Swapping side chains on a minibinder for a bacterial phosphoesterase domain

A phenylalanine, sitting just ahead of a strand with an open edge, is the landmark of this site. It belongs to the target, a calcineurin-like phosphoesterase domain-containing protein from a Planctomycetaceae bacterium. Every structure and binding effect described here is computed; none has been measured.

Target sequence: MNAAADKVLLAVNGHTHIDHVDRAGKLSYLHVNSASYKWVGGSYRNKSYPAEVHSKFRWVEYTCPYRDSLFTTLTIDPANGRIDVKGRESQWVGKSPSQLGITAKPDRTDGKEICPKIRSRRIVSAVN

Starting minibinder, 63 residues: LSDSDLSLSIYEKRDPDDGEIYYLIILLVSQTPNGITIIIANDFRPIPDLERLIEDMKREARQ

Predicted starting complex, target first:
Amino acid sequence: MNAAADKVLLAVNGHTHIDHVDRAGKLSYLHVNSASYKWVGGSYRNKSYPAEVHSKFRWVEYTCPYRDSLFTTLTIDPANGRIDVKGRESQWVGKSPSQLGITAKPDRTDGKEICPKIRSRRIVSAVN
Amino acid sequence: LSDSDLSLSIYEKRDPDDGEIYYLIILLVSQTPNGITIIIANDFRPIPDLERLIEDMKREARQ
Repeated sequence: MNAAADKVLLAVNGHTHIDHVDRAGKLSYLHVNSASYKWVGGSYRNKSYPAEVHSKFRWVEYTCPYRDSLFTTLTIDPANGRIDVKGRESQWVGKSPSQLGITAKPDRTDGKEICPKIRSRRIVSAVN
Repeated sequence: LSDSDLSLSIYEKRDPDDGEIYYLIILLVSQTPNGITIIIANDFRPIPDLERLIEDMKREARQ
């Protein structure tokens, strides 16, 4: 990836389950938050839906689902090396990760709690 | 692109660190010499409502 960094405007990362932007040299990494839910795991099982839903979809209790889908619109201006990220916000269906006692890691969330949103941003590439 | 011809791509990705499967869904809204507009979503396995997600993305593209 580093050898191609002069030709690459943005890398997109989904595996971290966060809304964040990192910089590694000239390359920006946009972390696109999950579209549907935050996985919280077995230590934080919870009920966000009526019992019928949880009986049919057993993994749902391992999550904090979002009411509305999260996605982002990128408007890319290659001549200026600029990417505008249009954010989107949802609500928790049930309890939030914070209400379950999950503490956000400051270096992964810019010091903010885990939120069901994608923030609006402008990313400017150092590549010319 | 017409609205009926919006280009949709779905990529299955595996996290090299923990092996988690996730999906990048990319909807190409417009492409001109001056710029490119896409809508992108990141969804994790299992995908509980991919059709609804794609319809929401298409609705956003048409605003």

The binder's third strand pairs with the target's strand, Ile36, Ile38 and Ile40 making backbone hydrogen bonds to target Ile76, Leu74 and Thr72, respectively. The landmark, Phe71, is covered by binder Ile39 and the helix residues Leu53, Asp56, Met57 and Glu60. Each trial makes one swap in the best binder so far, called the reference, which at first is the starting design.

Is isoleucine in place of the binder's Pro46 favourable or unfavourable for predicted binding?

Result: Strongly unfavourable. Pro46 lies in the loop after the third strand and has no lasting contact with the target, yet with isoleucine the binder cannot be placed with any confidence. Proline's ring restricts the backbone, so it may be holding this loop in a shape that fits.

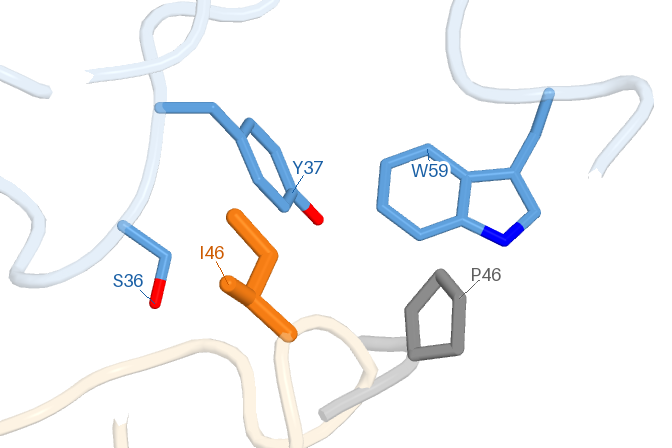
Isoleucine in place of Pro46, laid onto the earlier pose near Ser36, Tyr37 and Trp59, with the old side chain grey, the new one orange and target residues blue. Only one of the repeated predictions is pictured each time, with dashes for its possible hydrogen bonds; the description keeps to bonds found in a majority of the models.

Does lysine in place of Asp56 make the binder less effective in the prediction?

Result: Yes, less effective. Both side chains rest against target Phe71 from the helix, and binder Leu53 and Glu60 even add contacts with target Ser69 and Thr73. Charge is a likelier cause, since the target's nearby Lys86 and Arg88 could repel a lysine.

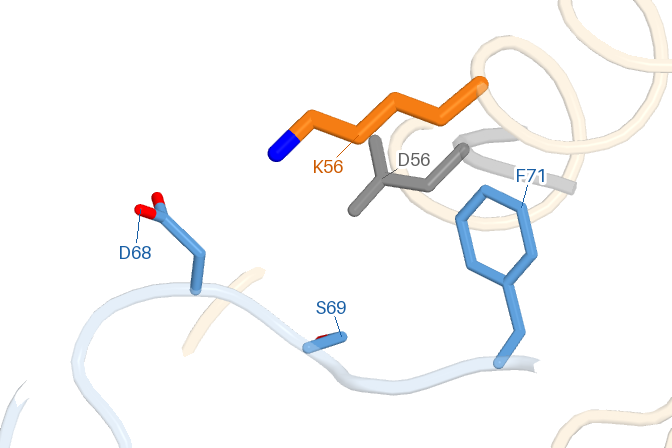
Lysine in place of Asp56, with target Asp68, Ser69 and Phe71.

Is arginine in place of Ala41 a predicted improvement?

Result: No, a large regression. Ala41, on the third strand, only grazes target Ala35, Leu70 and Phe71, and the arginine variant finds no convincing pose. There is probably too little room here for a long, charged side chain.

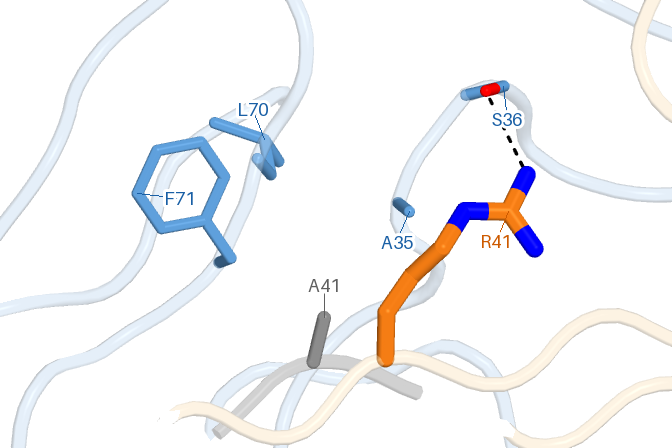
Arginine in place of Ala41, with target Ala35, Ser36, Leu70 and Phe71.

With tyrosine in place of Asp43, does the modelled binder still hold on as well as before?

Result: Yes, about as well. Near the end of the third strand, the aspartate brushes target Ser34, Ala35 and Ser36, and the tyrosine only Ser36. Binder Asn42 loses its hydrogen bond to target Gly14. Neither residue at 43 is much engaged in this pose, which may explain the tolerance. The reference keeps aspartate.

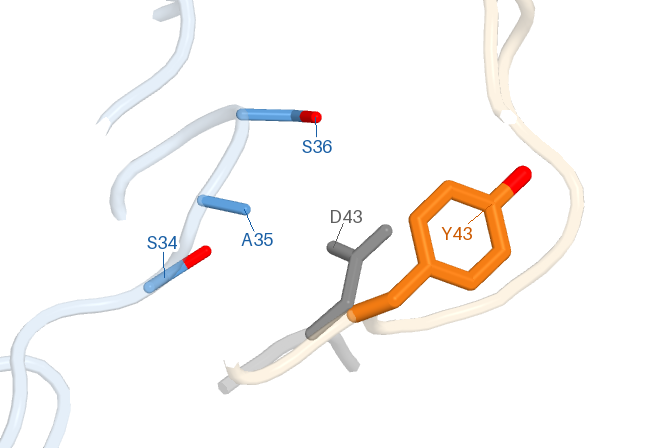
Tyrosine in place of Asp43, with target Ser34, Ala35 and Ser36.

What would you expect from leucine in place of Glu20?

Result: Expect roughly unchanged binding. Glu20, on the second strand, has no persistent target contact. Leucine reaches target Trp59, and binder Ile47 meets target Val60, but this added hydrophobic contact brings no clear predicted gain and the swap is not kept.

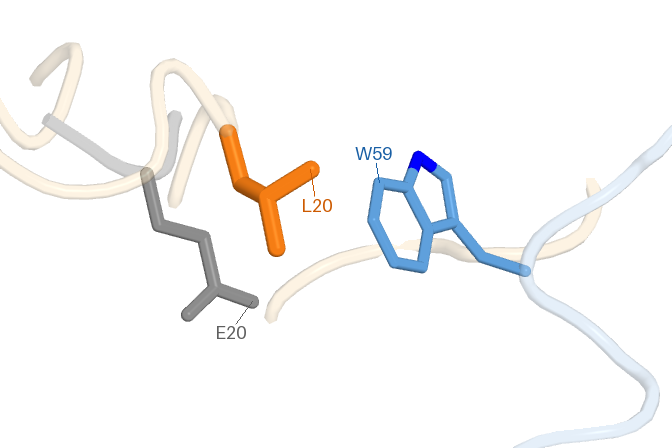
Leucine in place of Glu20 by target Trp59, with the old binder laid onto the new pose.

Is proline in place of Ile47 computed to be favourable or unfavourable?

Result: Favourable, and this becomes the reference. The isoleucine makes no regular contact from its loop, and the proline just skims target Ser36. More happens upstream: binder Asp43 gains hydrogen bonds to the backbone of target Ala35 and Ser36, while Asn42 trades contacts with target Gly14 and Val32 for a bond to the Asn33 backbone. A stiffer loop plausibly presents these residues better.

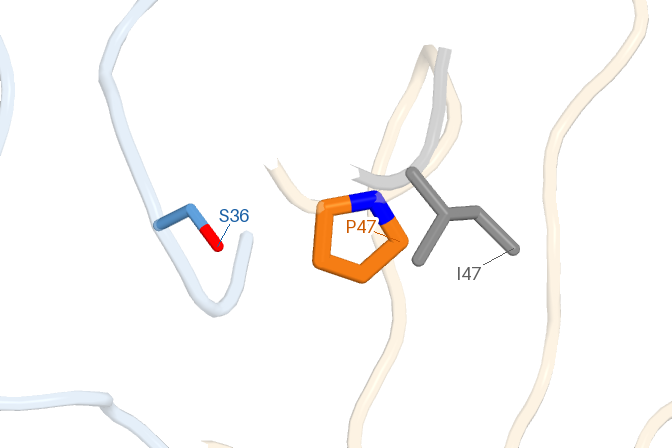
Proline in place of Ile47, with target Ser36.

Does histidine in place of Pro48 leave the modelled binder less effective?

Result: No, more effective, and the reference now carries this swap too. The loop proline lies against target Ser36, Tyr37 and Trp59. With histidine the pose shifts, and the new ring nestles among target Ser36, Tyr66 and Ser69, hydrogen bonding to Ser69 and the Tyr66 backbone. Binder Asn42 returns to target Gly14 and Val32, and Asp43 exchanges target Ala35 for Ser34. A ring that both packs and hydrogen bonds seems well suited to this polar niche.

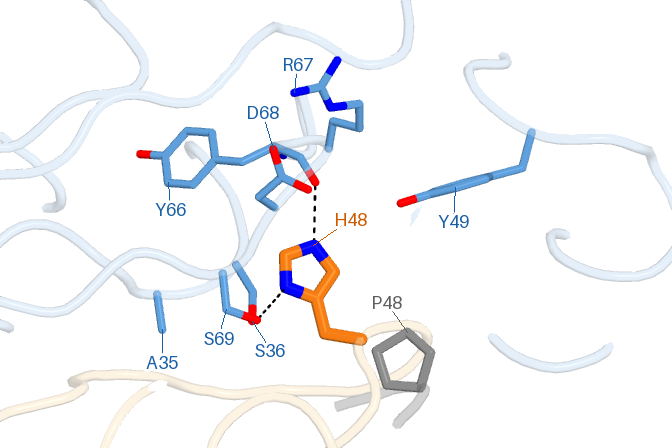
Histidine in place of Pro48 near target Ser36, Tyr66 and Ser69, with the old binder laid onto the new pose.

Does phenylalanine in place of Thr37 improve predicted binding?

Result: No, it is a regression, and is dropped. From the paired strand, the threonine lightly touches target Thr73, Leu74 and Thr75, whereas phenylalanine presses on Thr75. More contact need not help: a bulky ring may be a poor match for these small, polar threonines.

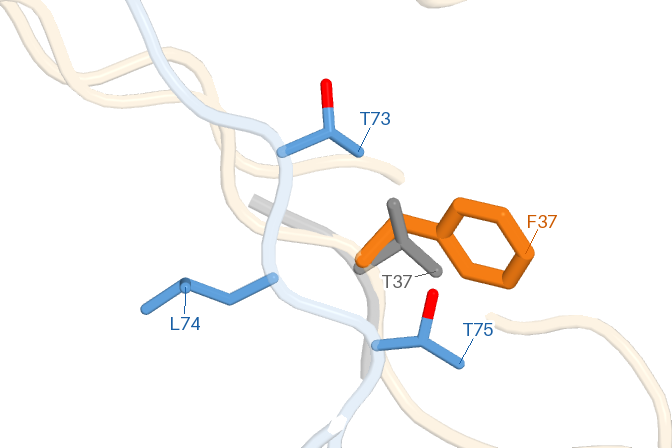
Phenylalanine in place of Thr37, with target Thr73, Leu74 and Thr75.

With leucine in place of Phe44, is the binder predicted to hold on as well as before?

Result: Yes, and even better, so leucine joins the reference. Either residue, at the end of the third strand, sits against target Ala35. Around it, binder Asp43 gains a hydrogen bond to target Ser34, His48 gains one to the Ser36 backbone, and Asp18 reaches target Trp59. Binder Arg45 leaves that tryptophan, and Glu60 loses packing against target Lys86. The smaller hydrophobic side chain perhaps lets its neighbours settle closer.

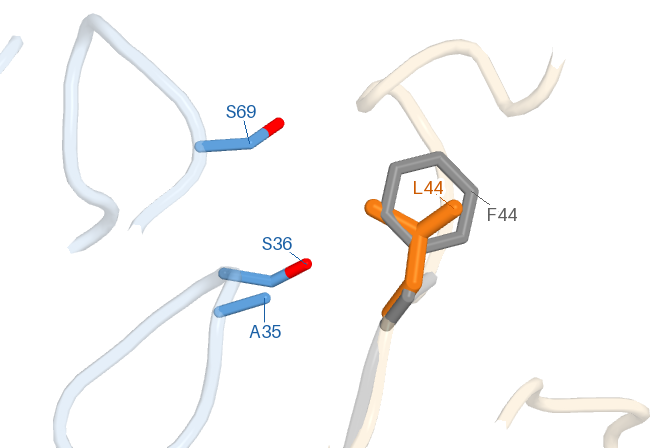
Leucine in place of Phe44, with target Ala35, Ser36 and Ser69.

What would you expect from glutamate in place of Asp56?

Result: Expect much the same binding, so the reference stands. The longer acid gives up packing on target Phe71 and forms a salt bridge with Arg88, while binder Asp43 loses its hold on target Ser34. These changes may cancel. Taken with the lysine trial, this suggests that charge matters more than length here.

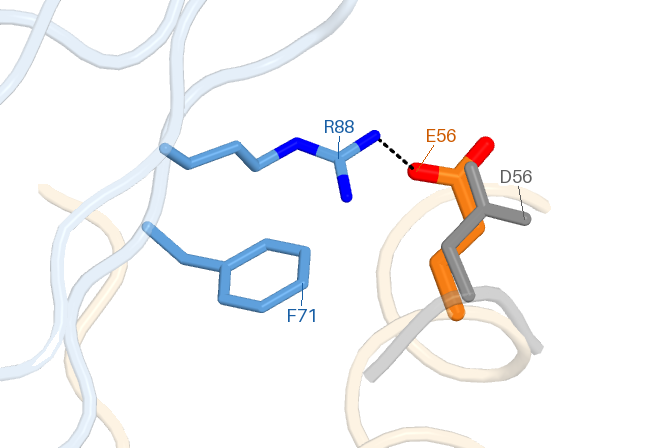
Glutamate in place of Asp56, with target Phe71 and Arg88.

Is glutamate in place of Lys13 favourable or unfavourable in the model?

Result: Unfavourable. Neither residue keeps up a target contact from the first strand. Elsewhere, binder Asp18 and Glu20, both now on target Trp59 in the reference, come away as Arg45 moves onto it, and Ile38 stops packing on target Leu74. The effect looks indirect, perhaps through the charge reversal unsettling the binder's own sheet.

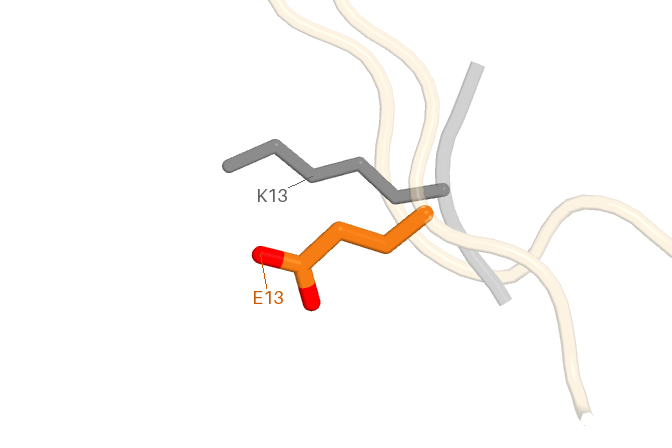
Glutamate in place of Lys13, with the old binder laid onto the new pose and no target residue near enough to draw.

Does serine in place of Thr37 make the binder less effective, as computed?

Result: No, about equally effective, and threonine stays. Serine turns a glancing contact into a hydrogen bond with target Thr75. Binder Glu60 regains packing on target Lys86, but Ile38 loses it on Leu74. Set beside phenylalanine, both small hydroxyl residues appear to suit this spot.

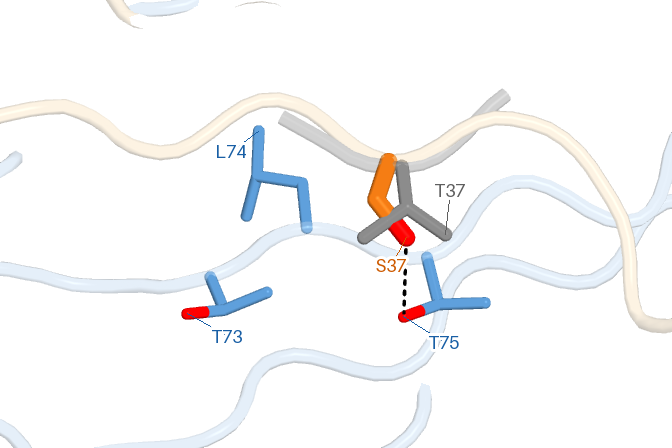
Serine in place of Thr37, with target Thr73, Leu74 and Thr75.

Is tyrosine in place of Ile39 an improvement in modelled binding?

Result: No, a regression. Both residues pack from the paired strand onto target Phe71 and Thr73. Binder Asp43 picks up bonds to target Ser36 and Tyr37, but Ile38 loses its packing on target Leu74, and Asp18 and Glu20 leave Trp59. The larger ring may crowd the interface enough to disturb its neighbours.

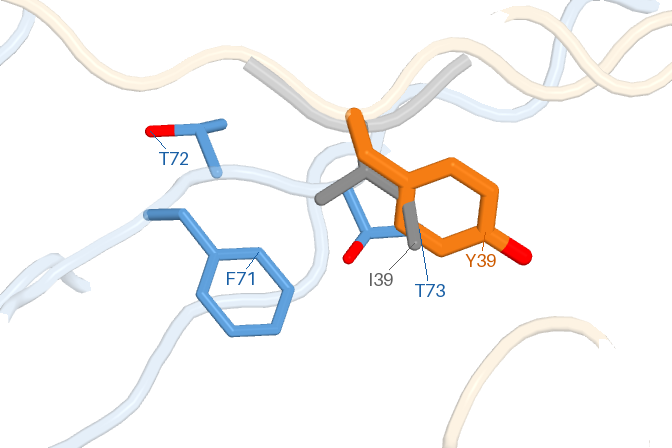
Tyrosine in place of Ile39, with target Phe71, Thr72 and Thr73.

With glutamate in place of Ile36, does the predicted hold remain as good as before?

Result: Yes, about as good, and the reference is unchanged. The backbone hydrogen bond to target Ile76 survives, and glutamate also leans against that residue. Binder Asn42 adds a bond to the target's Asn13 backbone, while Asp43 loses packing on His17. This end of the pairing seems to depend mainly on backbone.

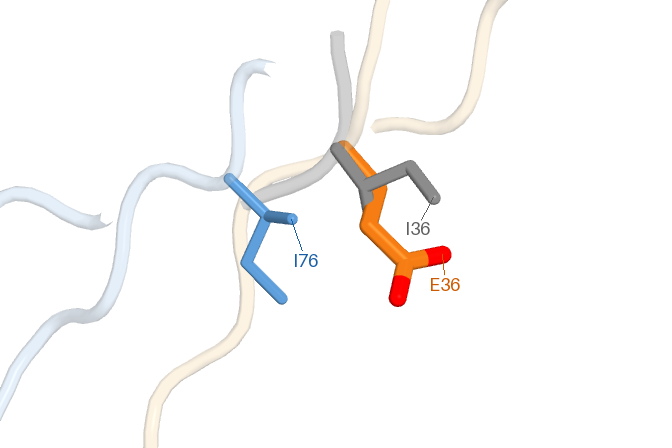
Glutamate in place of Ile36, with target Ile76.

What would you expect from arginine in place of Ser7?

Result: Expect essentially unchanged binding. Neither side chain engages the target from this first-strand position, and no other contact changes. The swap is not carried forward.

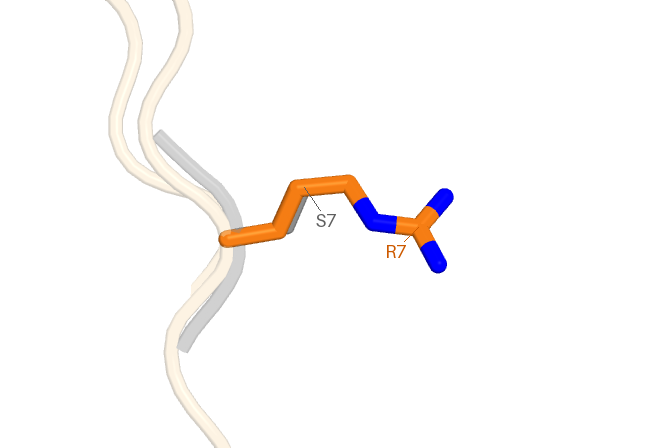
Arginine in place of Ser7, with no target residue close enough to draw.

Is leucine in place of His48 predicted to be favourable or unfavourable?

Result: Unfavourable. Leucine packs against target Ser36 and Asp68, but its side chain cannot hydrogen bond, and histidine's bonds to Ser36, Tyr66 and Ser69 all vanish. Packing on target Trp59 and Leu74 also goes, despite new links from binder Asp43 to target Ser36 and Tyr37 and from Asp56 to Arg88. With proline also inferior here, histidine's polar ring looks to be what counts.

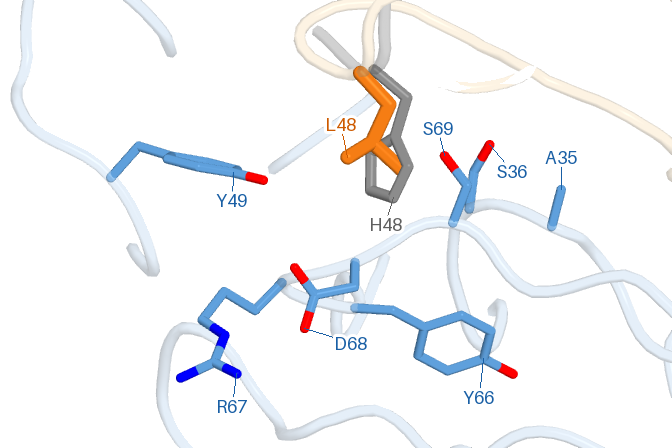
Leucine in place of His48, with target Ser36, Tyr66, Asp68 and Ser69.

Does proline in place of Asp43 make the modelled binder less effective?

Result: Yes, less effective. In this reference the aspartate hydrogen bonds to target His17 and Ser34, whereas proline merely grazes Ala35. Binder Leu44 loses target Ala35 and Asp18 loses Trp59, although Ile40 reaches Val12. Proline has neither a carboxylate nor a backbone NH, and may distort the strand. Tyrosine, tolerated earlier, kept that NH and was tried before these bonds had formed.

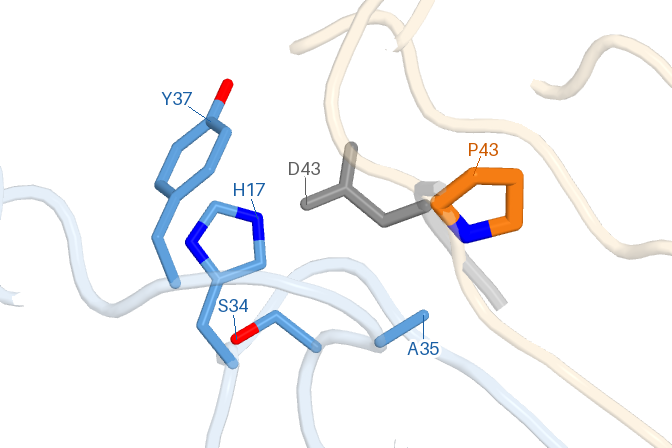
Proline in place of Asp43, with target His17, Ser34, Ala35 and Tyr37.

Does glutamate in place of Asp18 bring a predicted improvement?

Result: No, binding is neither clearly better nor worse. Both acids rest on target Trp59 from a binder loop, so the extra carbon seems to matter little. Aspartate is retained.

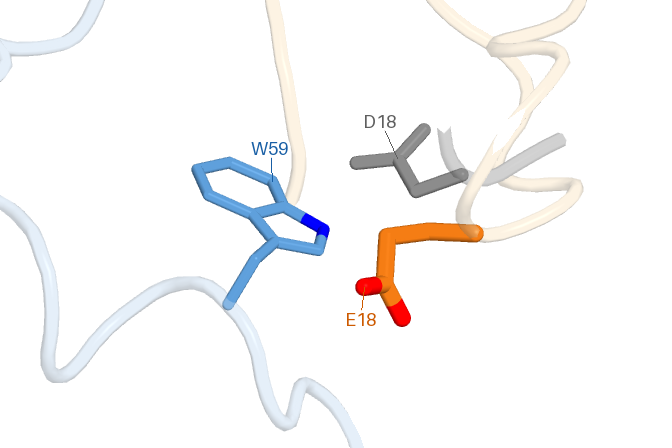
Glutamate in place of Asp18, with target Trp59.

The best design overall has leucine in place of Phe44, proline in place of Ile47 and histidine in place of Pro48. It is predicted to bind far better than the start, with a confidently modelled interface.

Final sequence: LSDSDLSLSIYEKRDPDDGEIYYLIILLVSQTPNGITIIIANDLRPPHDLERLIEDMKREARQ

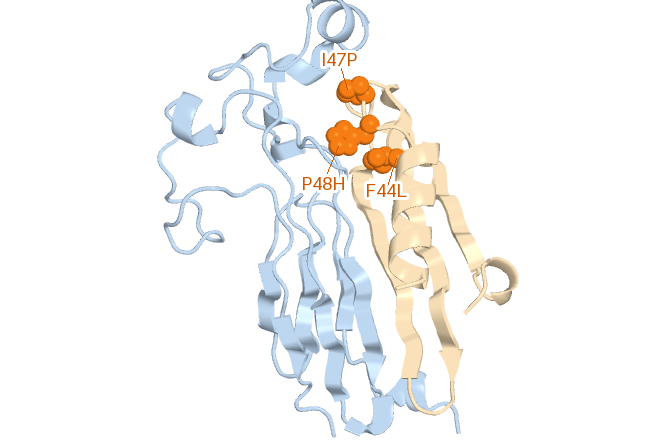
The whole final complex, with the target pale blue, the binder pale orange and the side chains that differ from the start as orange spheres.

What, then, does this target want from a binder? The predictions favour a strand whose positions 36, 38 and 40 pair with the target's Thr72 to Ile76 edge, and a cover for target Phe71 made from Ile39 and the helix, with Glu60 forming a salt bridge to target Lys86. They prefer a small hydroxyl side chain at binder position 37, isoleucine at 39, alanine at 41 and an acid at 56.

Beyond the pairing, they favour Asn42 and Asp43 hydrogen bonding to the target's loops, and leucine at 44 against target Ala35. Prolines suit 46 and 47, which in the final model meet target Phe57, with Pro47 also against Tyr49 and Val53. Position 48 does best with histidine, bonded to target Ser36, Tyr66 and Ser69. Binder positions 7, 18, 20 and 36 tolerate the swaps tried.

Above all, the predictions advise against arginine at 41 and isoleucine at 46. They also disfavour aromatic bulk at 37 or 39, proline at 43, leucine at 48, and reversing the charge at 13 or 56.